Engineer: The target is the anti-CBASS protein Acb1, with this sequence: MNPKSFREHLNQTSTDFITEAPHMNYPTGVYVAVLPDEETNTSIKNFQNELKKDLLKDVEMNDEIHTTLIYSNKPLKEKVKHTNKHHKASFDGYALFGEEQDVLVMKLKSVSLHERNQELTNEYGFISDYDSYNPHITLSYGAKGVDLSKLPDYNGSIVLHKEYSEDLDEDWGDTNE

The starting minibinder is: QRIDLRALIKNVHPDVKQYARRFLKAYVASGGEIEKLNKEKFAPEGPAKRRYVLERLEKIRAEILAAQQ

Predicted complex (target, then binder):
């Protein structure tokens, strides 16, 4: 279901601001991500189609290609200042994420993505929901049982840019129910 | 309430975590009546993500029910 088993993350107690202080001026935390450049987006979508022709014919593919930089529940006092960096990455193998081993991802090796994750963490004091930063591109959310050893390597372009953020939905205690 | 709601969604993949947040918002708004929520209304319509999200919402419900015992 998620990148790591739910049980492995239960001991990472989040001290939500809802349980501490109700005075925050900003509603929620933030999700920051990067999008592929046009060449990378086309290359990955073509690769997904090739996989569906044979090895993964019954697997629903993700059509929104992107890479998460950070997911943080810490409310912001200001908007994230985005960069124009083009993050070059290389394919670093496949993994099945989630408690049910059903989220097929391409792992990414990239100094630039790790540096940007750290910059965001330092500049805004973000607190990640996850133990470590594992940059990846999700190919499918429905890939349970896929034999990763039979998948060909991805040899195409991987360049990510067009950084963006989304405010997370309001937390439970701040809704006007 | 002893349930740490953020912990319940912490490990949901970030691409789809918003659906779990919406489900938990409705849970709180209902006054804690998780069994009355229709999980189908909180899942995306597209097949790419729908099964994954529905399975995750059901696990969240089960955890809440277990914690309420």
């Amino acid at each position: 279901m998620n990148p790591k088993s739910f049980r492995e993350h239960l001991n990472q107690t989040s001290t939500d601001f809802i349980t501490e202080a109700p005075h925050m001026n900003y509603p929620t935390g933030v999700y920051v991500a990067v999008l592929p450049d046009e060449e990378t987006n086309t290359s990955i979508k073509n690769f997904q189609n090739e996989l569906k022709k044979d090895l993964l014919k019954d697997v629903e593919m993700n059509d929104e290609i992107h890479t998460t930089l950070i997911y943080s529940n810490k409310p912001l006092k200001e908007k994230v200042k985005h960069t124009n960096k083009h993050h070059k990455a290389s394919f670093d193998g496949y993994a099945l994420f989630g408690e049910e081993q059903d989220v097929l991802v391409m792992k990414l090796k990239s100094v630039s993505l790790h540096e940007r994750n750290q910059e965001l963490t330092n500049e805004y004091g973000f607190i990640s929901d996850y133990d470590s930063y594992n940059p990846h591109i999700t190919l499918s959310y429905g890939a349970k049982g896929v034999d990763l050893s039979k998948l060909p390597d991805y040899n195409g372009s991987i360049v990510l840019h067009k950084e963006y953020s989304e405010d997370l939905d309001e937390d439970w205690g701040d809704t006007n129910e | 309430q002893r349930i740490d709601l953020r912990a319940l969604i912490k490990n949901v993949h970030p691409d789809v975590k918003q659906y779990a947040r919406r489900f938990l918002k409705a849970y709180v708004a209902s006054g804690g009546e998780i069994e009355k929520l229709n999980k189908e209304k909180f899942a995306p319509e597209g097949p790419a993500k729908r099964r994954y999200v529905l399975e995750r919402l059901e696990k969240i419900r089960a955890e809440i029910l277990a914690a309420q015992q």

Analyst: All the structures and binding effects here are computed, and however plausible, none is measured.

Engineer: What happens with Lys17→Arg and Ala29→Ser in the binder?

Analyst: The pair is disfavored by the calculation. Lys17, in helix 2, lies against target Tyr71, forms a salt bridge with Asp129 and hydrogen-bonds to Tyr130, while Ala29 makes no lasting contact. Arginine keeps the charge but may fit less well. The variant cannot be placed reliably, so the cause is uncertain. The starting design remains the template for the next trial.

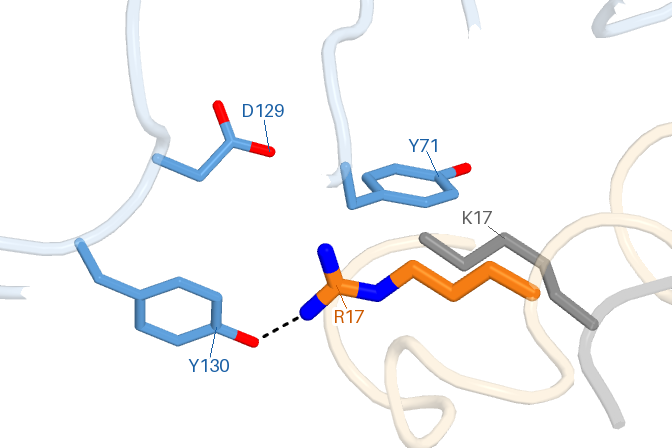
Lys17→Arg near target Tyr71, Asp129 and Tyr130, with the old side chain gray, the new one orange and target residues blue. Only one of the repeated predictions is pictured each time, with dashes for its possible hydrogen bonds; the text follows the consensus of the predictions, so the two can differ.

Engineer: And Leu5→Arg with Lys10→Arg?

Analyst: Predicted binding is about the same. In helix 1, Arg5 preserves leucine's contact with target Trp172 and adds a hydrogen bond to its backbone. Loop position 10 only grazes the target either way. The binder moves, and its Pro14 and Lys17 lose contacts with target Tyr130, perhaps offsetting the new bond. Neither substitution is kept.

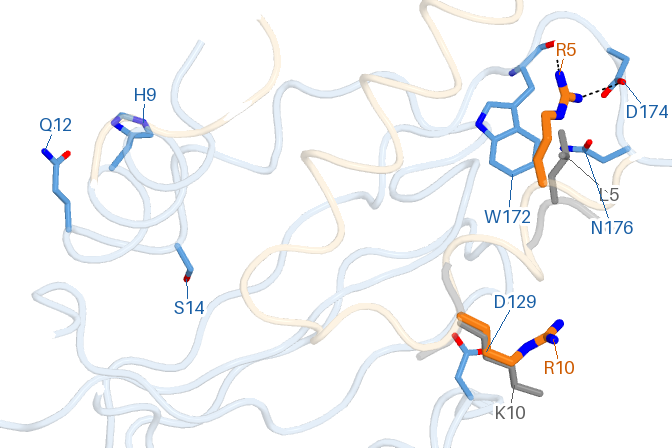
Leu5→Arg and Lys10→Arg, with target residues including Asp129 and Trp172.

Engineer: How does Arg21→Gln fare?

Analyst: The calculation is essentially indifferent. Arg21, in helix 2, hydrogen-bonds to target Tyr71, Asn73 and the Asp169 backbone. The shorter, neutral glutamine retains the Tyr71 bond and the contact with target Leu168, and also touches Pro27. Arginine's other bonds seem dispensable here. The template stays.

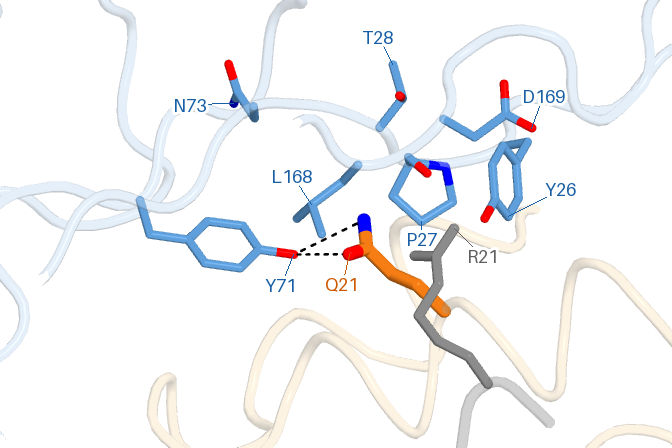
Arg21→Gln among target Pro27, Tyr71, Asn73, Leu168 and Asp169.

Engineer: What about Lys49→Met and Glu55→Ser, both in helix 3?

Analyst: The modelled interaction hardly changes. Met49 rests against target Tyr141 as lysine does, but gives up the salt bridge to Glu64. Ser55 removes a negative charge from beside target Asp102. A lost attraction and a relieved repulsion could cancel, though the pair cannot establish that. Neither is carried forward.

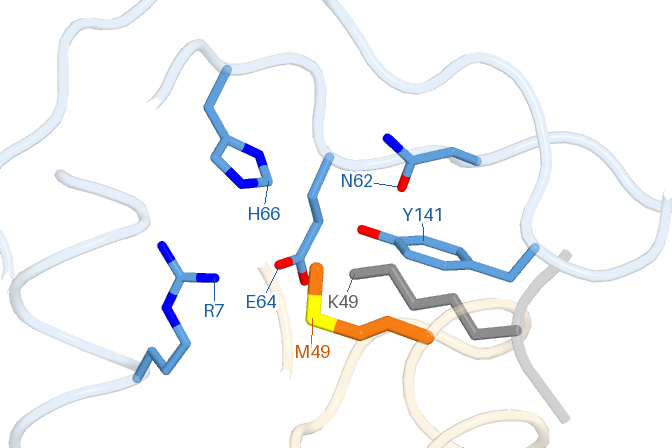
Lys49→Met near target Glu64, His66 and Tyr141.

Engineer: What does Gly46→Pro do?

Analyst: It makes no real difference to predicted binding. Proline, which restricts backbone motion, gives this loop a contact with target Glu64 that glycine lacks. As the binder resettles, its Ala48 reaches target Glu60, but its Pro14 loses Tyr130 and its Lys17 loses bonds to Asp129 and Tyr130. That looks like an even trade, and the template is unchanged.

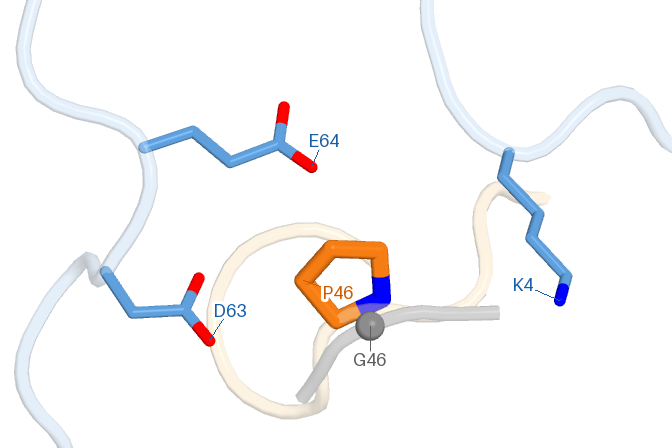
Gly46→Pro beside target Asp63 and Glu64, with the old binder laid onto the new pose.

Engineer: And Lys49→Tyr?

Analyst: This is neither a better nor a poorer predicted binder. Tyrosine cannot reproduce lysine's salt bridge to target Glu64. Its ring might lie against target Tyr141, but the modelled arrangement is too uncertain to say. Lysine stays.

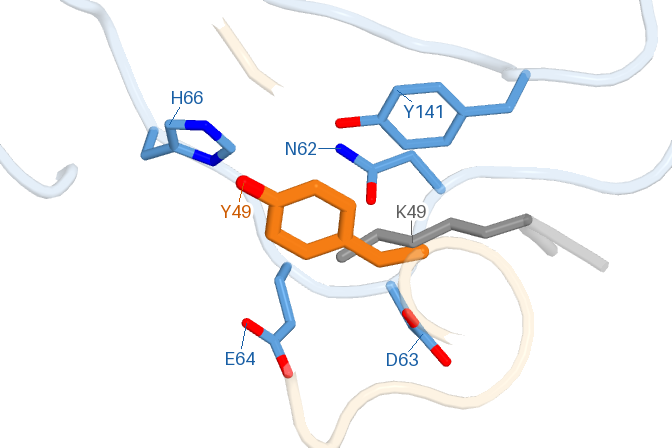
Lys49→Tyr near target Glu64, His66 and Tyr141.

Engineer: What comes of Arg56→Phe?

Analyst: Predicted binding holds level. At this helix 3 position, neither the charged chain nor the aromatic ring engages the target consistently in this design, which may explain the tolerance. Elsewhere, binder Ala48 gains target Glu60 and binder Val16 loses Tyr141. The substitution is not kept.

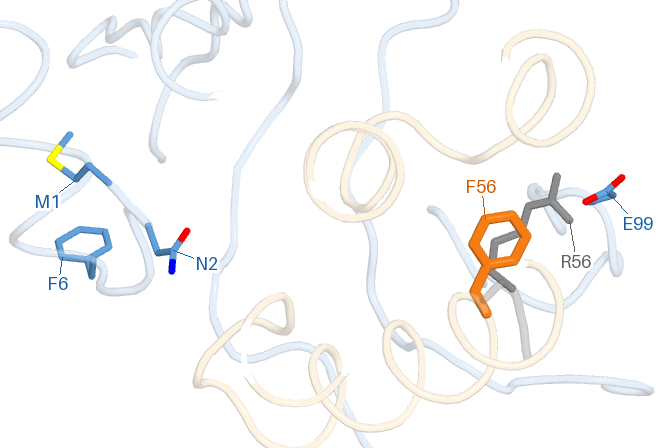
Arg56→Phe with target Met1, Asn2, Phe6 and Glu99.

Engineer: How about Leu8→Gln with Asp15→Asn?

Analyst: The modelled interaction gets weaker. Asp15, in the loop after helix 1, hydrogen-bonds to target Tyr31, His66, Thr138 and Tyr141. Asparagine is similar in size, but loses the charge and swaps an accepting oxygen for a donor group, which could upset that network. Leu8 has no regular target contact, though a polar replacement might disturb the binder's fold. With no trustworthy placement for the variant, these explanations cannot be separated. Both substitutions are dropped.

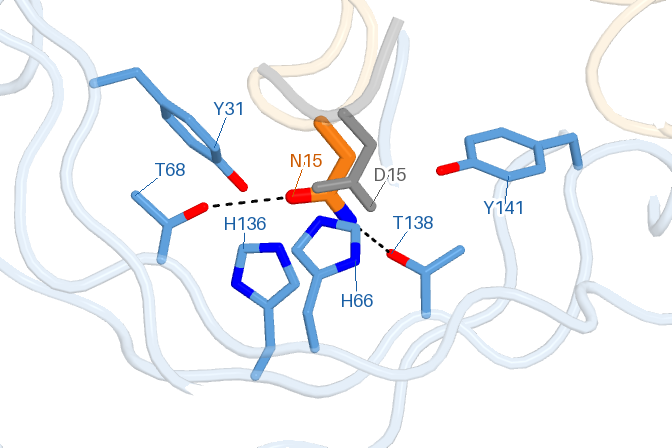
Asp15→Asn amid target Tyr31, His66, Thr138 and Tyr141.

Engineer: What about Val12→Tyr, in the same loop?

Analyst: That gives a far better predicted binder. Val12 contributes a backbone hydrogen bond to target Tyr130, whereas the larger tyrosine lies against target Glu99. The binder repositions, so its Asn11 pairs backbone to backbone with Glu99 and its Gln18 meets target Leu168. The bonds from position 12 and Lys17 to target Tyr130 go, as do Pro14's contact there and Lys17's salt bridge. The new hold around Glu99 apparently outweighs those losses. This variant becomes the template.

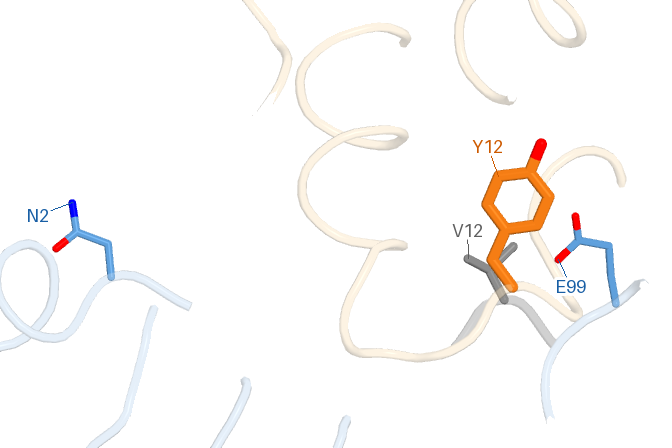
Val12→Tyr with target Asn2 and Glu99.

Engineer: On that template, how do Gly46→Pro and Lys59→Arg fare?

Analyst: They are favored by the calculation. Pro46 again meets target Glu64. In helix 3, Lys59 forms a salt bridge with target Glu100, while arginine, with its broad charged tip, spans Glu99 and Glu100. Binder Tyr12 and Pro14 now engage target Tyr130, and Lys17 recovers Asp129, although binder Leu5 loses Trp172. Proline alone is neutral on the starting design, but the background differs, so neither substitution can take sole credit. Both join the template.

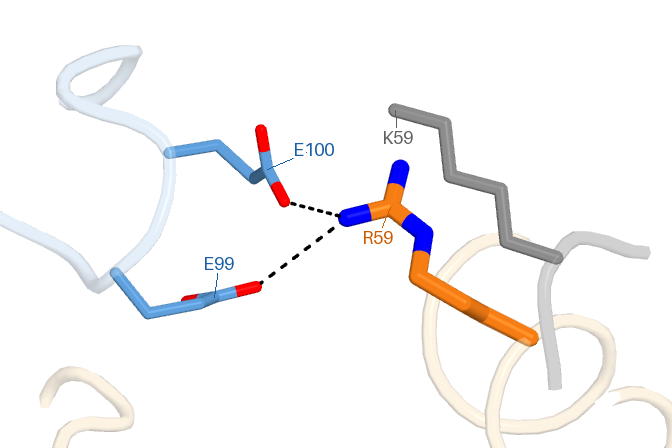
Lys59→Arg beside target Glu99 and Glu100.

Engineer: And Arg21→Gln together with Lys49→His?

Analyst: The modelled interaction gets stronger. Gln21 exchanges arginine's hydrogen bonds to target Asn73 and the Pro27 backbone for a bond to Tyr71. His49 keeps the contact with target Tyr141 without the Glu64 salt bridge. The backbones of binder Lys17 and Gln18 also bond to Tyr71, and binder Arg51 reaches target Glu60. Shorter side chains may let helix 2 settle against Tyr71, but the gain belongs to the pair. Both are carried forward.

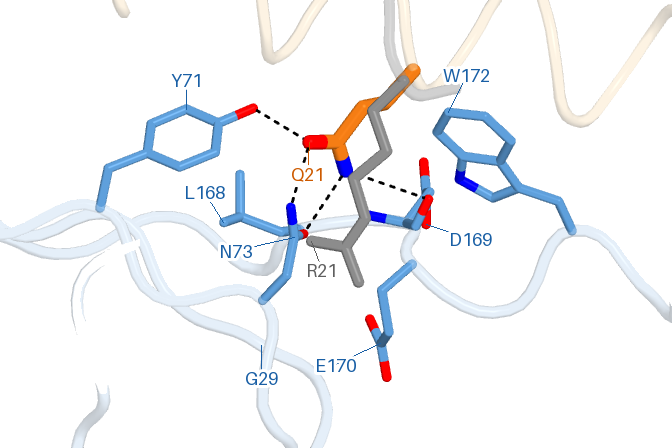
Arg21→Gln with target residues including Tyr71, Asn73 and Leu168.

Engineer: What do Tyr12→Phe and Leu24→Met do?

Analyst: Predicted binding becomes much weaker. Phe12 still touches target Glu99, and Met24, in helix 2, gains a contact with target Trp172. But position 12's backbone bond to target Tyr130 disappears, along with binder Pro14's contact there and Lys17's bonds to Tyr71 and Asp129. Since the lost bond at position 12 comes from the backbone, any role for tyrosine's hydroxyl in it would be indirect. Either substitution could be displacing the binder, and neither is kept.

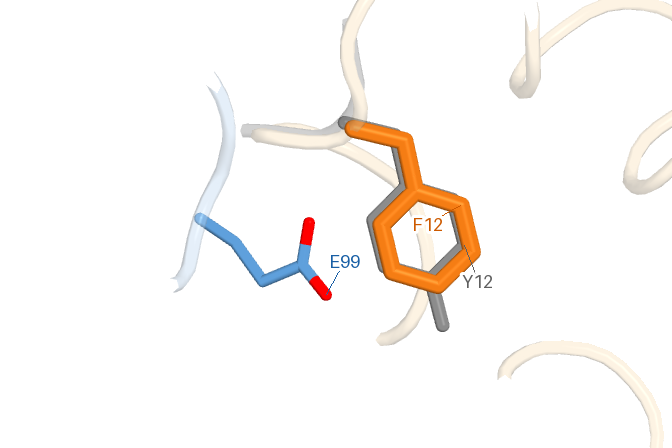
Tyr12→Phe next to target Glu99.

Engineer: What about Arg6→Ala with His49→Tyr?

Analyst: The calculation strongly disfavors them. Position 6, in helix 1, has no persistent target contact before or after, and Tyr49 rests against target Tyr141 as histidine does. Binder Arg51 loses target Glu60, but binder Asp15 and Arg56 gain interactions with Tyr31 and Glu100. These contacts do not explain so large a drop, and Tyr49 is neutral on the starting design. The template stands.

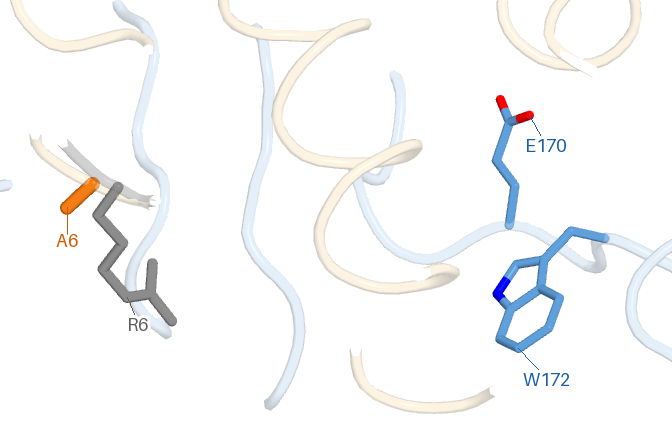
Arg6→Ala with target Glu170 and Trp172.

Engineer: And Pro14→Gly?

Analyst: The result is a far poorer predicted binder, with no dependable position on the target. Pro14 sits against target Tyr130, between binder His13 and Asp15. Glycine removes the ring and frees the backbone, so it probably costs both a contact surface and the loop shape that presents those neighbors. Proline stays.

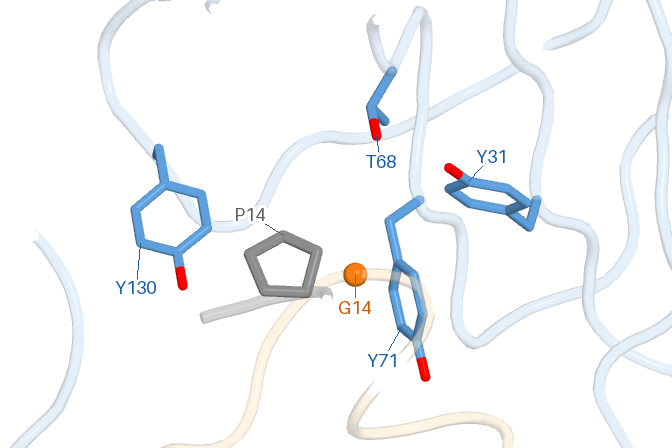
Pro14→Gly among target Tyr31, Thr68, Tyr71 and Tyr130.

Engineer: How do His13→Met and Asp15→Trp fare?

Analyst: The modelled interaction weakens sharply. His13 nestles against target Phe97, Val103 and His136, hydrogen-bonding to the last. Methionine touches Gly98 and Val103 without that bond. Trp15 still contacts target Tyr141 but loses aspartate's hydrogen bonds to it and His66. Binder Tyr12 and Pro14 also part from target Tyr130. Hydrophobic bulk seems a poor replacement for these polar contacts, though each substitution's share is unknown. Both are discarded.

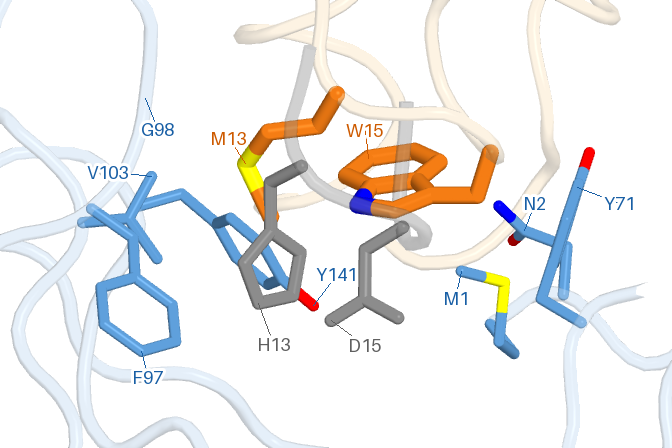
His13→Met and Asp15→Trp with target residues including Phe97, Gly98, Val103 and Tyr141.

Engineer: What happens with Asn11→His and Arg56→Lys?

Analyst: This pair is heavily disfavored by the calculation. Loop position 11 only brushes target Gly98 and Glu99 in either form. In this template, Arg56 forms salt bridges with target Glu99 and Asp102, whereas lysine pairs with Glu100 and Asp102. Binder Arg59 also loses Glu99, while Pro14 and Gln18 lose target Tyr130 and Tyr71. Arginine may organize this acidic patch better once the binder sits this way, but His11 could also be responsible. The template is retained.

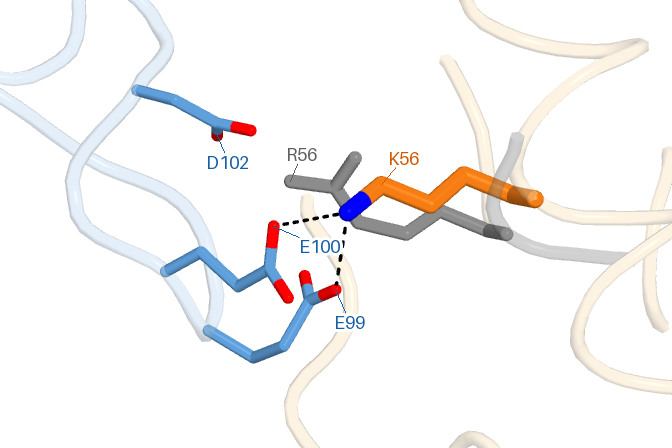
Arg56→Lys beside target Glu99, Glu100 and Asp102.

Engineer: And Ile9→Met with Lys10→Ala?

Analyst: That makes a poorer predicted binder. Position 9, in helix 1, stays clear of the target, and Ala10 loses only lysine's faint contact with target Asp129. Binder Gln18's backbone bond to target Tyr71 goes, while binder Gln21 and Arg56 gain contacts with Leu168 and Glu100. The contacts offer no clear explanation. Neither substitution is kept.

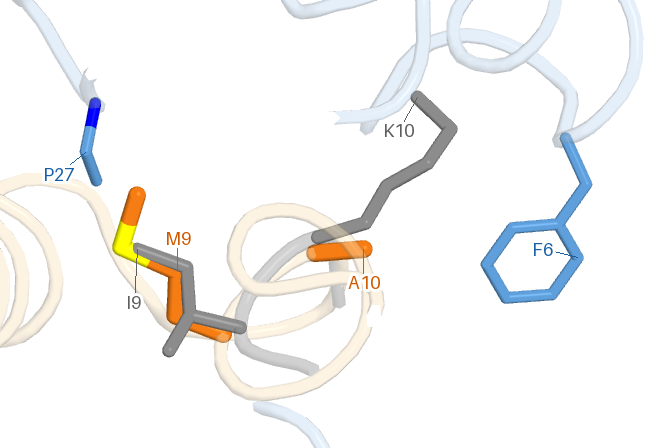
Ile9→Met and Lys10→Ala with target Phe6 and Pro27, the old binder laid onto the new pose.

Engineer: Which design comes out best overall?

Analyst: The template carrying Val12→Tyr, Arg21→Gln, Gly46→Pro, Lys49→His and Lys59→Arg. It is a far better predicted binder than the start, and its interface is modelled with confidence. Its sequence is: QRIDLRALIKNYHPDVKQYAQRFLKAYVASGGEIEKLNKEKFAPEPPAHRRYVLERLERIRAEILAAQQ

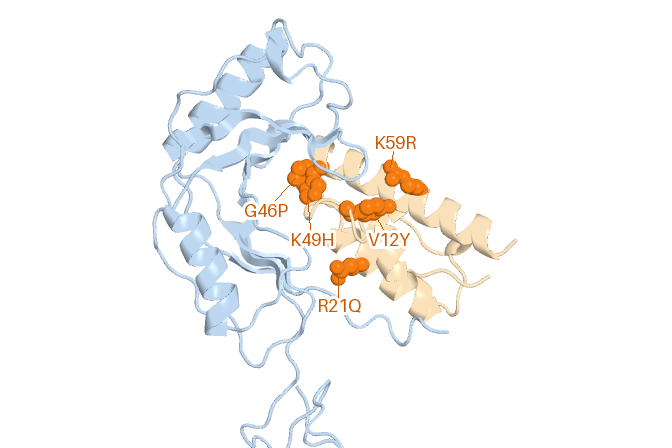
The whole final complex, with the target pale blue, the binder pale orange and side chains that differ from the start as orange spheres.

Engineer: So what does this target want from a binder?

Analyst: The predictions favor a well-shaped loop at binder positions 12 to 15. That means tyrosine at 12 against target Glu99, histidine at 13 by Phe97, Val103 and His136, proline at 14 against Tyr130, and aspartate at 15 bonding to His66 and Tyr141. Tyr12 and Pro14 have the clearest support, since each is varied alone.

In helix 2, the favored design has Lys17 paired with target Asp129, and Lys17, Gln18 and Gln21 gathered around target Tyr71. Binder Pro46 meets target Asp63 and Glu64, while the rings of His49 and Tyr52 rest against target Tyr141. Arginines at 51, 56 and 59 complement the target's acidic Glu60, Glu99, Glu100 and Asp102.

The predictions argue against glycine at 14 and, from paired substitutions only, against replacing His13 or Asp15. Conservative swaps also deserve caution, since Tyr12→Phe, Lys17→Arg and Arg56→Lys each appear in a disfavored pair. An added contact at target Trp172 brings no predicted gain in variants that also loosen the loop's hold on Tyr130.